The target was baseplate protein X: MTIYISKEGDQIDDIAYRYYNGMPGAYEAVLKANRGLSSRPHPLEAGVEIQLPPLEPPAETQEINLWD

The starting binder was a nanobody (VHH): QLQLQESGPGLVKPSETLSLTCTVSGGSVSSRDYAWGWIRQPPGKGLEWIGHIFGGTDKDYNPSLENRVTISVDTSKNQFSLKLSSVTAADTAVYYCAREIYHRDSYDMAYIDYRGQGTLVTVSS

The predicted pose of the binder on its target:
Amino acid sequence: MTIYISKEGDQIDDIAYRYYNGMPGAYEAVLKANRGLSSRPHPLEAGVEIQLPPLEPPAETQEINLWD
Amino acid sequence: QLQLQESGPGLVKPSETLSLTCTVSGGSVSSRDYAWGWIRQPPGKGLEWIGHIFGGTDKDYNPSLENRVTISVDTSKNQFSLKLSSVTAADTAVYYCAREIYHRDSYDMAYIDYRGQGTLVTVSS
């Protein structure tokens, strides 16, 4: 599982958007993987460990289906 | 399977240099796809990114530590290392080595996909 270590002033929605290239459901997936993260003061302080779960199979697999 | 293993002394005296080595197996420290970094967590505090090395030569360090940090690579042993000089009790922490991934639009973010189990280093006289 990939993790991100926050910098002072980070926002969860921005972190999710950048890592997942704007895929739908990214923000909620991050919140589900990080219990209590939505209750933390925002913007985040530095040093918060954020789990970045996989959302889907690798994107290459979905594009290959167009060939088959 | 990629594995990272920290090694080095668990006790360092104040004013001396903390030195740790990370042995990489299942991957190459000279890969151009990854950076190889160090993070730490002082007791009861959050994680702190120390720095990384990319491509064997390109180094970025946390500005708060950069005057005391050196990260280097030994490609013949597939290892990378941390030296932190002039340590004090504030440098007591669990130290982790890590592989960092490059995200296309976020080249200044430290995304860690693998890390070691961590090694406690205590700075005490």

The site on the target combined strand residues (Ile3, Tyr4, Ile5, Gly47 and Glu49) with a helical patch (Asp14, Ile15, Arg18 and Tyr19) and the loop residues Met1, Thr2, Lys7, Asp10 and Leu52. Numbering runs sequentially along each chain and follows no antibody scheme. Every mutation fell in the binder's third complementarity-determining loop, CDR3. All structures and binding outcomes described here were computed, with no affinity measurements behind them.

## Trial 1: position 111

The first mutation took binder tyrosine 111 to lysine. The starting design could not be placed reliably on the target, so the contacts of its residues were unknown. With lysine, the complex was predicted to form less readily. The variant could not be placed either, which left no structural explanation for the cost of trading a ring for a charge.

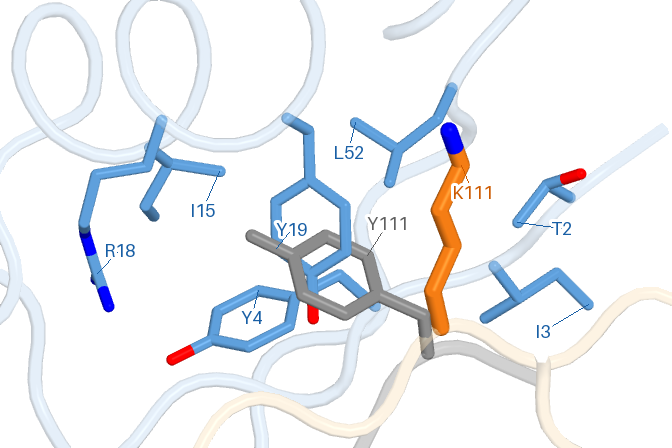
Binder tyrosine 111 (gray) to lysine (orange), with target residues in blue, including Tyr4, Tyr19 and Leu52. Each close-up shows one of several predicted models, with close polar atoms joined by dashes; the text goes by what most predictions agree on, which may be fewer bonds.

## Trial 2: position 113

This trial changed binder aspartate 113 to lysine, reversing a charge whose partners were unknown. Of the two, the starting design and the variant, the better predicted binder was the starting design. No dependable pose emerged to show why.

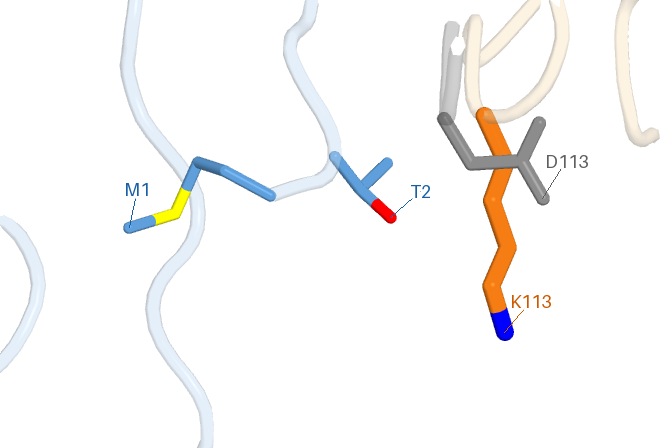
Binder aspartate 113 to lysine, with target Met1 and Thr2.

## Trial 3: position 111

Mutating binder tyrosine 111 to serine kept a hydroxyl but removed the ring, whose contacts were still undefined. The prediction was that the binder might well hold the target less avidly. The pose remained uncertain, although serine and lysine together hinted that the ring was useful.

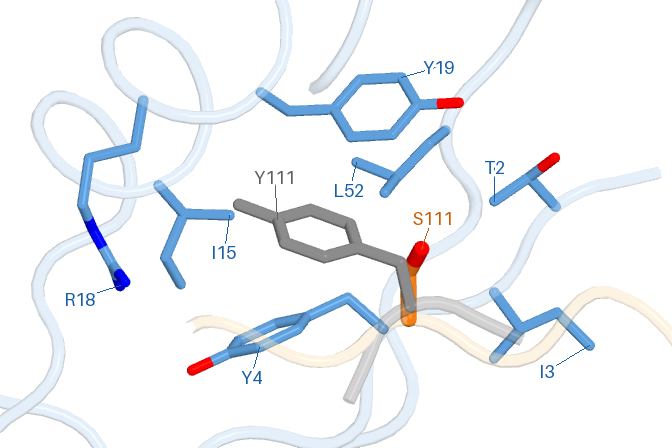
Binder tyrosine 111 to serine, with target residues including Tyr4, Tyr19 and Leu52.

## Trial 4: position 108

The binder was changed from aspartate 108 to glutamate, lengthening an acidic side chain with no assigned contacts. What followed for predicted binding was essentially no net effect. The variant also lacked a trustworthy pose, and aspartate was kept.

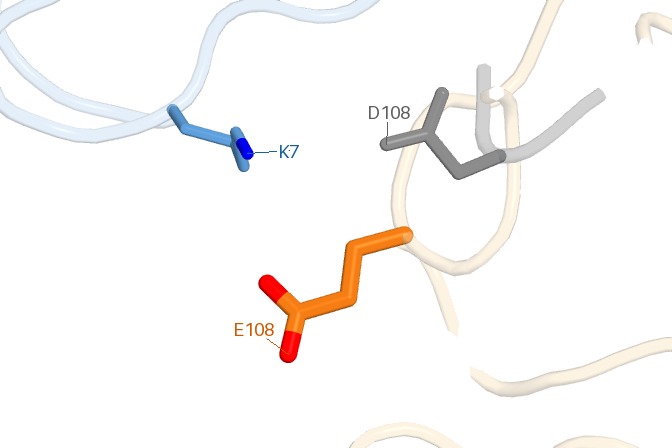
Binder aspartate 108 to glutamate, with target Lys7 and the old binder laid onto the new pose.

## Trial 5: position 112

Changing binder isoleucine 112 to valine trimmed one carbon from a residue whose partners were not yet known. Next to the starting design, the variant was predicted to bind about equally well. Val112 rested against target Ile3, and their backbones shared a hydrogen bond of the kind that pairs strands. These contacts brought no evident advantage, and the start remained the best design so far.

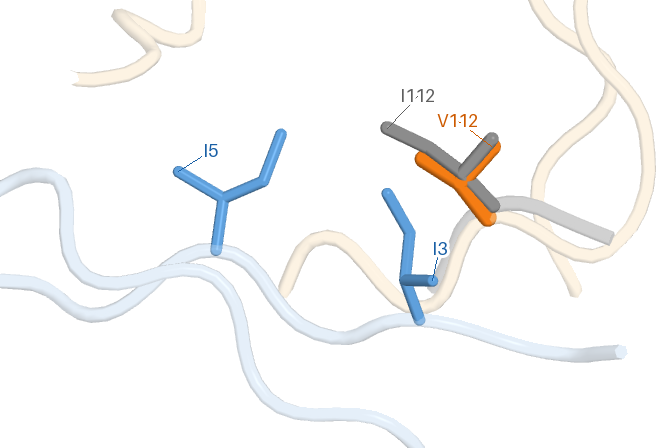
Binder isoleucine 112 to valine, with target Ile3 and Ile5.

## Trial 6: positions 104 and 110

Two binder mutations came together, arginine 104 to aspartate and alanine 110 to phenylalanine. Neither old residue had known contacts. With both, the variant ranked above the starting design in predicted binding and became the best design so far.

The binder now had a defined pose, yet Asp104 made no lasting contact and Phe110 only grazed target Tyr4. Removing a positive charge may have eased the approach to target Arg18, but the contacts did not explain the gain, and neither mutation could be credited alone.

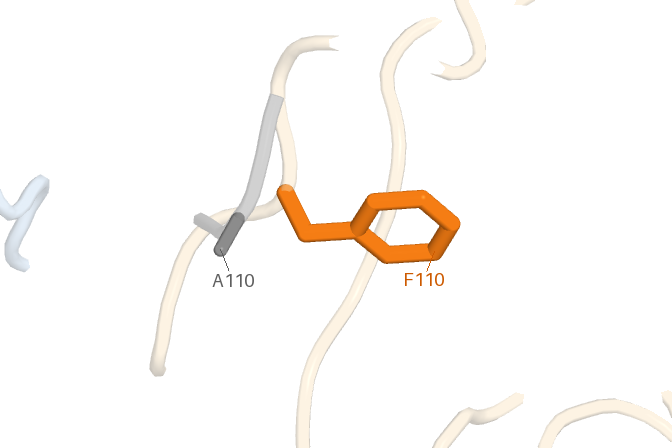
Binder alanine 110 to phenylalanine, with no target residue near enough to be drawn.

## Trial 7: position 112

The mutation was binder isoleucine 112 to glutamine. The isoleucine lay against target Ile3 and Ile5 and made a main-chain hydrogen bond with Ile3. With glutamine, the complex was expected to form far less readily. The variant lost its defined pose, probably because a polar amide was a poor partner for two hydrocarbon side chains.

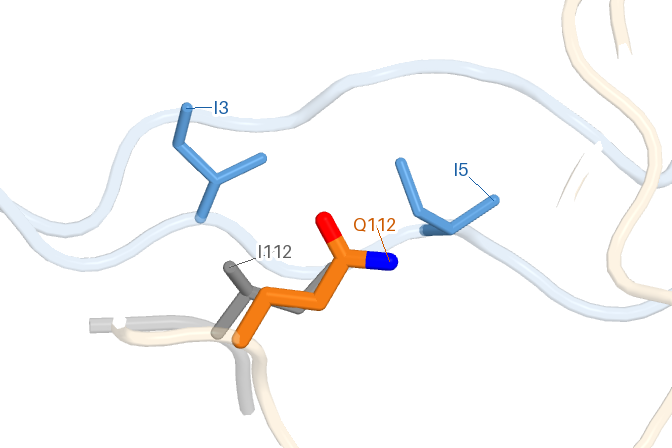
Binder isoleucine 112 to glutamine, with target Ile3 and Ile5.

## Trial 8: positions 111 and 112

This trial combined binder tyrosine 111 to lysine with isoleucine 112 to leucine. The tyrosine touched target Thr2, Tyr4, Tyr19 and Leu52, while the isoleucine held Ile3 and Ile5. Between this variant and the best design so far, the prediction favored the latter by a wide margin. No reliable pose remained. Placing lysine among largely hydrophobic residues was a plausible cause, given trial 1, though leucine may have contributed.

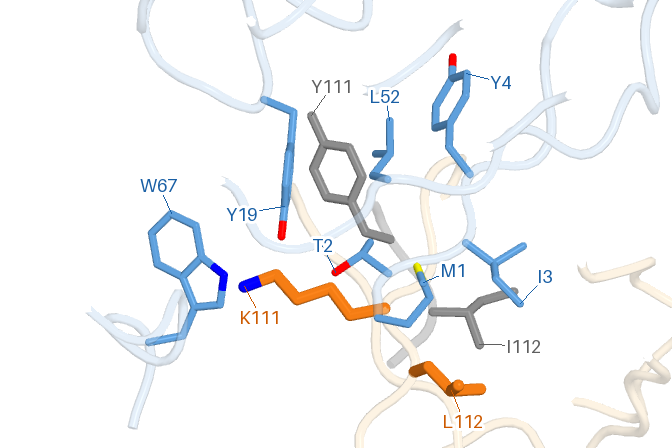
Binder tyrosine 111 to lysine and isoleucine 112 to leucine, with target residues including Ile3, Tyr4, Tyr19 and Leu52.

## Trial 9: position 111

Mutating binder tyrosine 111 to phenylalanine removed only the hydroxyl from the ring that met target Thr2, Tyr4, Tyr19 and Leu52. As modelled, the binder might well hold the target far more avidly, and this variant became the best design so far.

Phe111 kept target Tyr4, Tyr19 and Leu52 as partners but no longer reached Thr2. A backbone hydrogen bond between binder Leu47 and target Gly47 also disappeared. The likely explanation was that this hydrophobic patch preferred a plain ring, since burying a hydroxyl costs energy unless a good hydrogen bond replaces those it made with water.

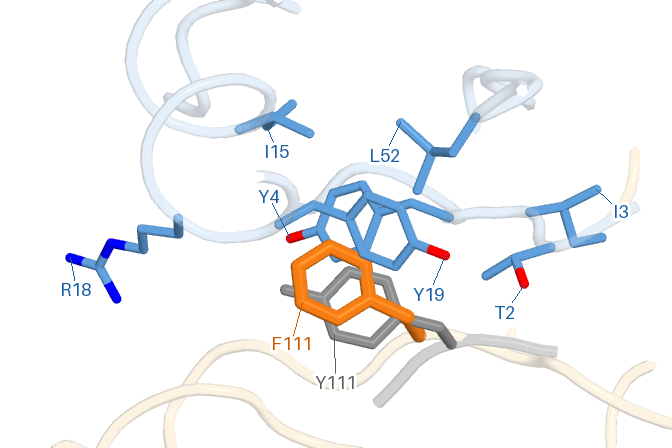
Binder tyrosine 111 to phenylalanine, with target residues including Thr2, Tyr4, Tyr19 and Leu52.

## Trial 10: position 112

The binder was changed from isoleucine 112 to tyrosine, at the residue covering target Ile3 and Ile5. What followed for computed binding was severe impairment. Tyr112 touched both residues and kept the backbone bond to Ile3, so lost contacts were not the explanation. A large, flat ring with a polar tip may simply have fitted less well than compact isoleucine.

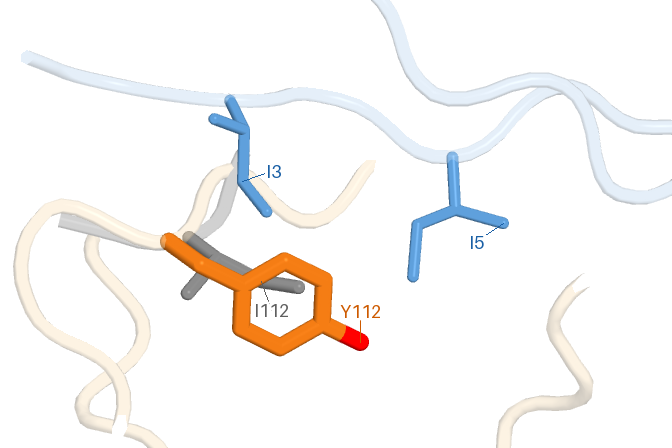
Binder isoleucine 112 to tyrosine, with target Ile3 and Ile5.

## Trial 11: positions 103 and 110

The binder mutations were histidine 103 to proline and phenylalanine 110 to proline. The histidine leaned on target Tyr19 and hydrogen-bonded to its backbone, while the phenylalanine brushed Tyr4. Next to the best design so far, the variant was predicted to bind worse. Pro103 still met Tyr19 but without the hydrogen bond, and Pro110 skimmed target Ile3 and Tyr4. Proline restricts the backbone, so either mutation could have strained the loop.

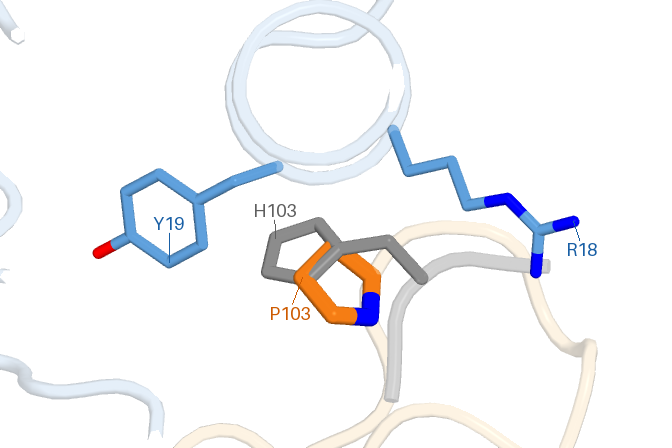
Binder histidine 103 to proline, with target Arg18 and Tyr19.

## Trial 12: position 111

Changing binder phenylalanine 111 to leucine replaced the ring seated against target Tyr4, Tyr19 and Leu52. With leucine, the binder was expected to rank far below the best design so far. It could no longer be placed with confidence. Hydrophobic character alone was apparently insufficient, and the two target tyrosines probably favored a broad aromatic partner.

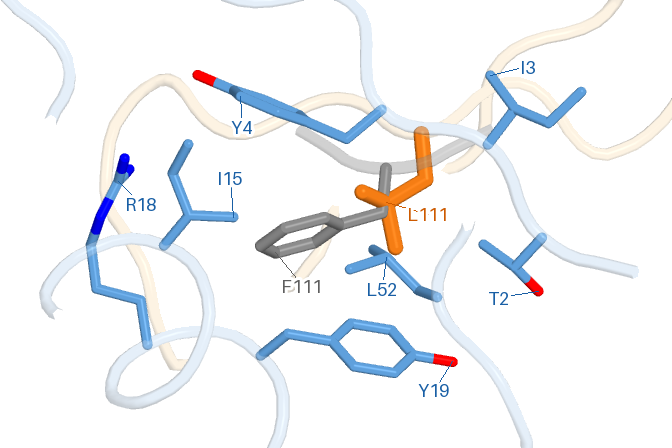
Binder phenylalanine 111 to leucine, with target residues including Tyr4, Tyr19 and Leu52.

## Trial 13: positions 109 and 111

This trial paired binder methionine 109 to phenylalanine with phenylalanine 111 to tyrosine. Met109 lay against target Tyr4, Ile15 and Arg18, and Phe111 against Tyr4, Tyr19 and Leu52. After both changes, the complex was predicted to form less readily.

Phe109 kept Tyr4 and Arg18 but missed Ile15, and binder Ser106 and Asp108 lost their hydrogen bond and salt bridge to Arg18. Tyr111 regained target Thr2, the bond from binder Leu47 to target Gly47 returned, and binder Arg115 formed a salt bridge with target Glu49. Undoing trial 9 could have accounted for the decline by itself, so the effect of Phe109 stayed unresolved.

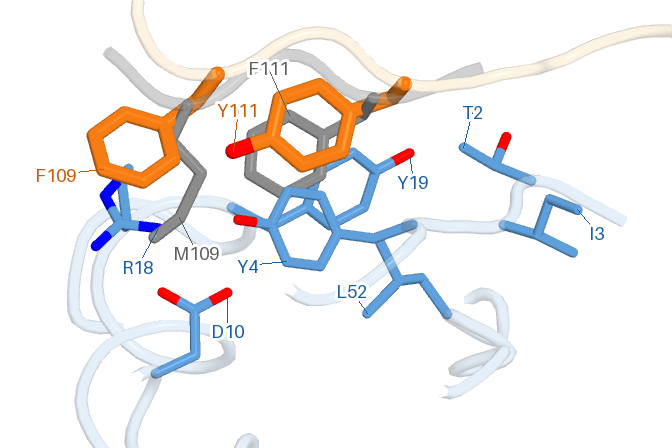
Binder phenylalanine 111 to tyrosine and methionine 109 to phenylalanine, with target residues including Tyr4, Arg18, Tyr19 and Leu52.

## Trial 14: positions 103 and 110

Binder histidine 103 to proline was combined with phenylalanine 110 to isoleucine. The old residues supplied packing and a hydrogen bond at target Tyr19 and a glancing contact with Tyr4, respectively. Of the two designs, the better computed binder was the best design so far.

Pro103 kept only the packing, and Ile110 lightly touched target Tyr4 and Ile5. The links from binder Leu47 and Arg115 to target Gly47 and Glu49 appeared again. Proline 103, shared with trial 11, was the natural suspect, but it was not tested alone.

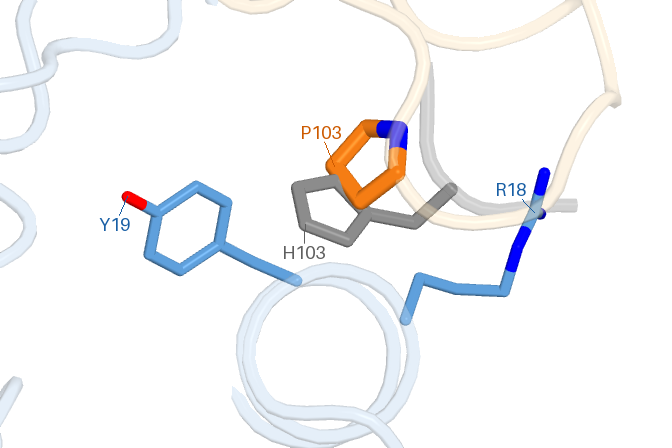
Binder histidine 103 to proline, shown with target Arg18 and Tyr19.

## Trial 15: positions 112 and 113

The binder mutations were isoleucine 112 to glutamine and aspartate 113 to histidine. The isoleucine spanned target Ile3 and Ile5, whereas the aspartate scarcely reached Thr2. By prediction, this binder might well hold the target much less avidly. Gln112 kept its backbone bond and packing with Ile3 but lost Ile5, and His113 stayed marginal. As in trial 7, the likely cost was a poorer hydrophobic fit at 112.

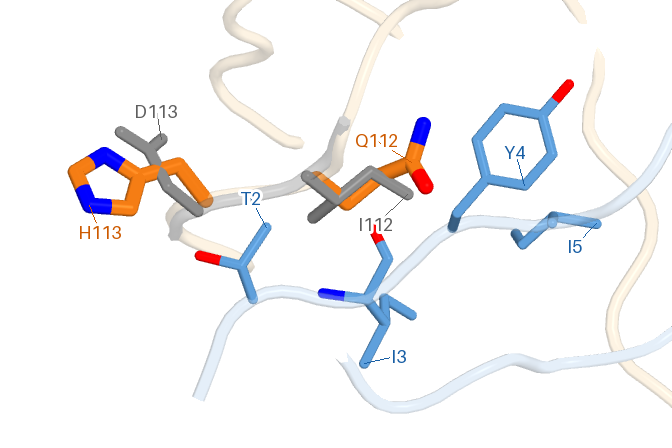
Binder isoleucine 112 to glutamine and aspartate 113 to histidine, with target Thr2, Ile3, Tyr4 and Ile5.

## Trial 16: position 103

The binder was changed from histidine 103 to valine, replacing the side chain that touched target Tyr19 and hydrogen-bonded to its backbone. What followed for predicted binding was enhancement, and the variant became the best design so far.

Val103 gave up the hydrogen bond but nestled against both Arg18 and Tyr19 of the target. A small hydrophobic group probably suited the tyrosine ring and the hydrocarbon stem of the arginine. This also suggested that the missing hydrogen bond was not enough to explain the proline variants.

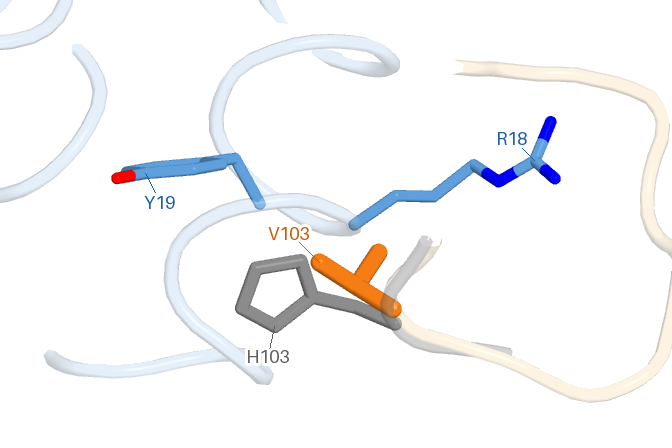
Binder histidine 103 to valine, with target Arg18 and Tyr19.

## Trial 17: positions 104 and 112

This trial joined binder aspartate 104 to glutamate with isoleucine 112 to threonine. Asp104 by now formed a salt bridge with target Arg18, and Ile112 still covered Ile3 and Ile5. Next to the best design so far, the variant was modelled as binding far worse.

Glu104 found no stable partner, and Thr112 kept its Ile3 contacts but lost Ile5. Binder Val103 left target Tyr19, while Ser106 and Asp108 both released Arg18. Contacts thinned on both strand and helix, so either mutation could have been responsible.

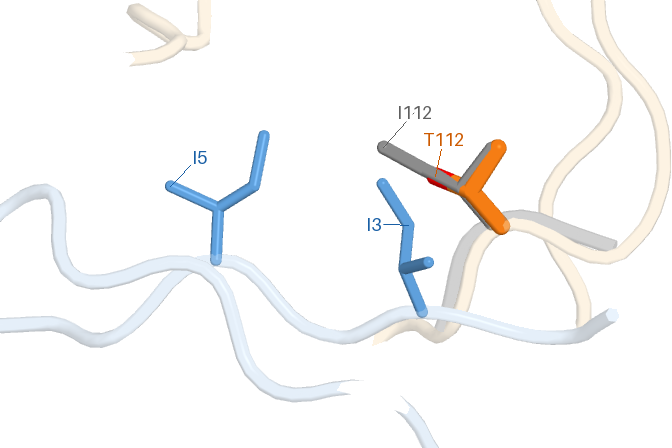
Binder isoleucine 112 to threonine, with target Ile3 and Ile5.

## Trial 18: positions 104 and 109

The binder mutations were aspartate 104 to tyrosine and methionine 109 to glutamate. The aspartate paired with target Arg18, and the methionine contacted Tyr4, Ile15 and Arg18. With both changes, the binder ranked far below the best design so far in predicted binding.

Tyr104 had no persistent contact. Glu109 touched and hydrogen-bonded to Tyr4 and formed a salt bridge with Arg18, but it lost Ile15. Binder Val103, Ser106 and Asp108 all lost their hold on Arg18, although the links from binder Leu47 and Arg115 to target Gly47 and Glu49 reappeared. Glutamate may have drawn Arg18 away from its other partners, but its effect could not be separated from the loss of Asp104.

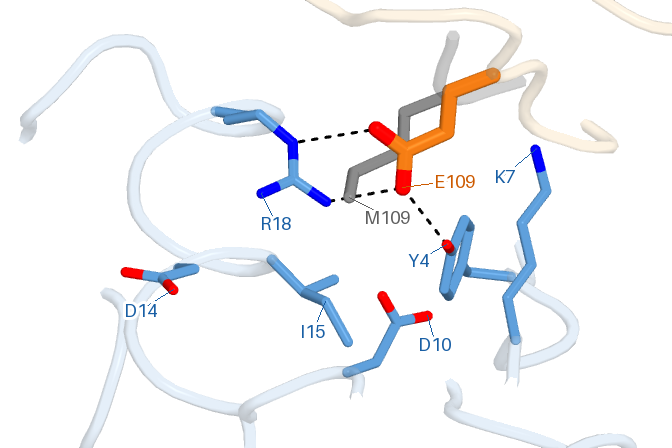
Binder methionine 109 to glutamate, with target residues including Tyr4, Asp14, Ile15 and Arg18.

## The overall best design

The variant from trial 16 ranked highest: QLQLQESGPGLVKPSETLSLTCTVSGGSVSSRDYAWGWIRQPPGKGLEWIGHIFGGTDKDYNPSLENRVTISVDTSKNQFSLKLSSVTAADTAVYYCAREIYVDDSYDMFFIDYRGQGTLVTVSS

It carried histidine 103 to valine, arginine 104 to aspartate, alanine 110 to phenylalanine and tyrosine 111 to phenylalanine. It was predicted to bind far better than the start, with a confidently modelled interface.

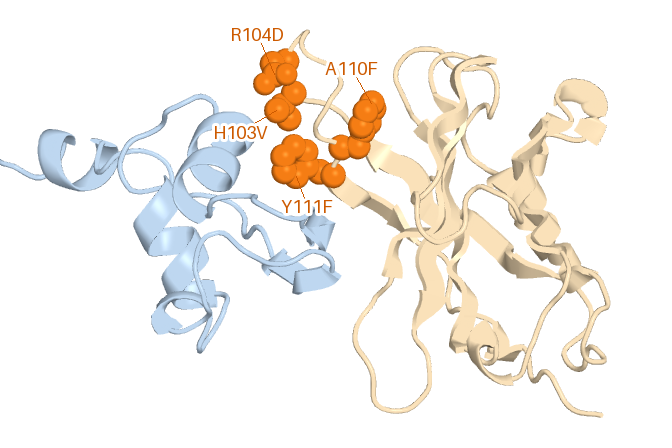
The whole final complex, with the target in pale blue, the binder in pale orange and the side chains that differ from the start as orange spheres.

## What the target wanted

The predictions favored a hydrophobic center at binder positions 111 and 112. At 111, facing target Tyr4, Tyr19 and Leu52, phenylalanine far outperformed tyrosine and leucine, while lysine and serine fell below tyrosine. At 112 they favored isoleucine, covering target Ile3 and Ile5 and bonding to the backbone of Ile3. Valine matched it only in the starting background. Glutamine and tyrosine were strongly disfavored, as were the double mutants containing threonine or leucine. Binder framework residues Ile39 and Leu47 added packing on target Ile5, with Leu47 also meeting Glu49.

On the helix, the favored arrangement surrounded target Arg18. Binder Val103 and Met109 supplied nonpolar packing, Asp104 and Asp108 made salt bridges, and Ser106 added a hydrogen bond. Asp108 also made a backbone hydrogen bond to target Lys7. Within this group, only valine 103 had its benefit isolated. Binder positions 110 and 113 made little direct contact.

The predictions argued against lysine at 113 and, less certainly, against prolines in CDR3 or changes that stripped Arg18 of its partners. Extra polar links to target Gly47 and Glu49 were a poor guide, since they recurred in lower-ranked variants. Close nonpolar fit at 103, 111 and 112 appeared to matter more.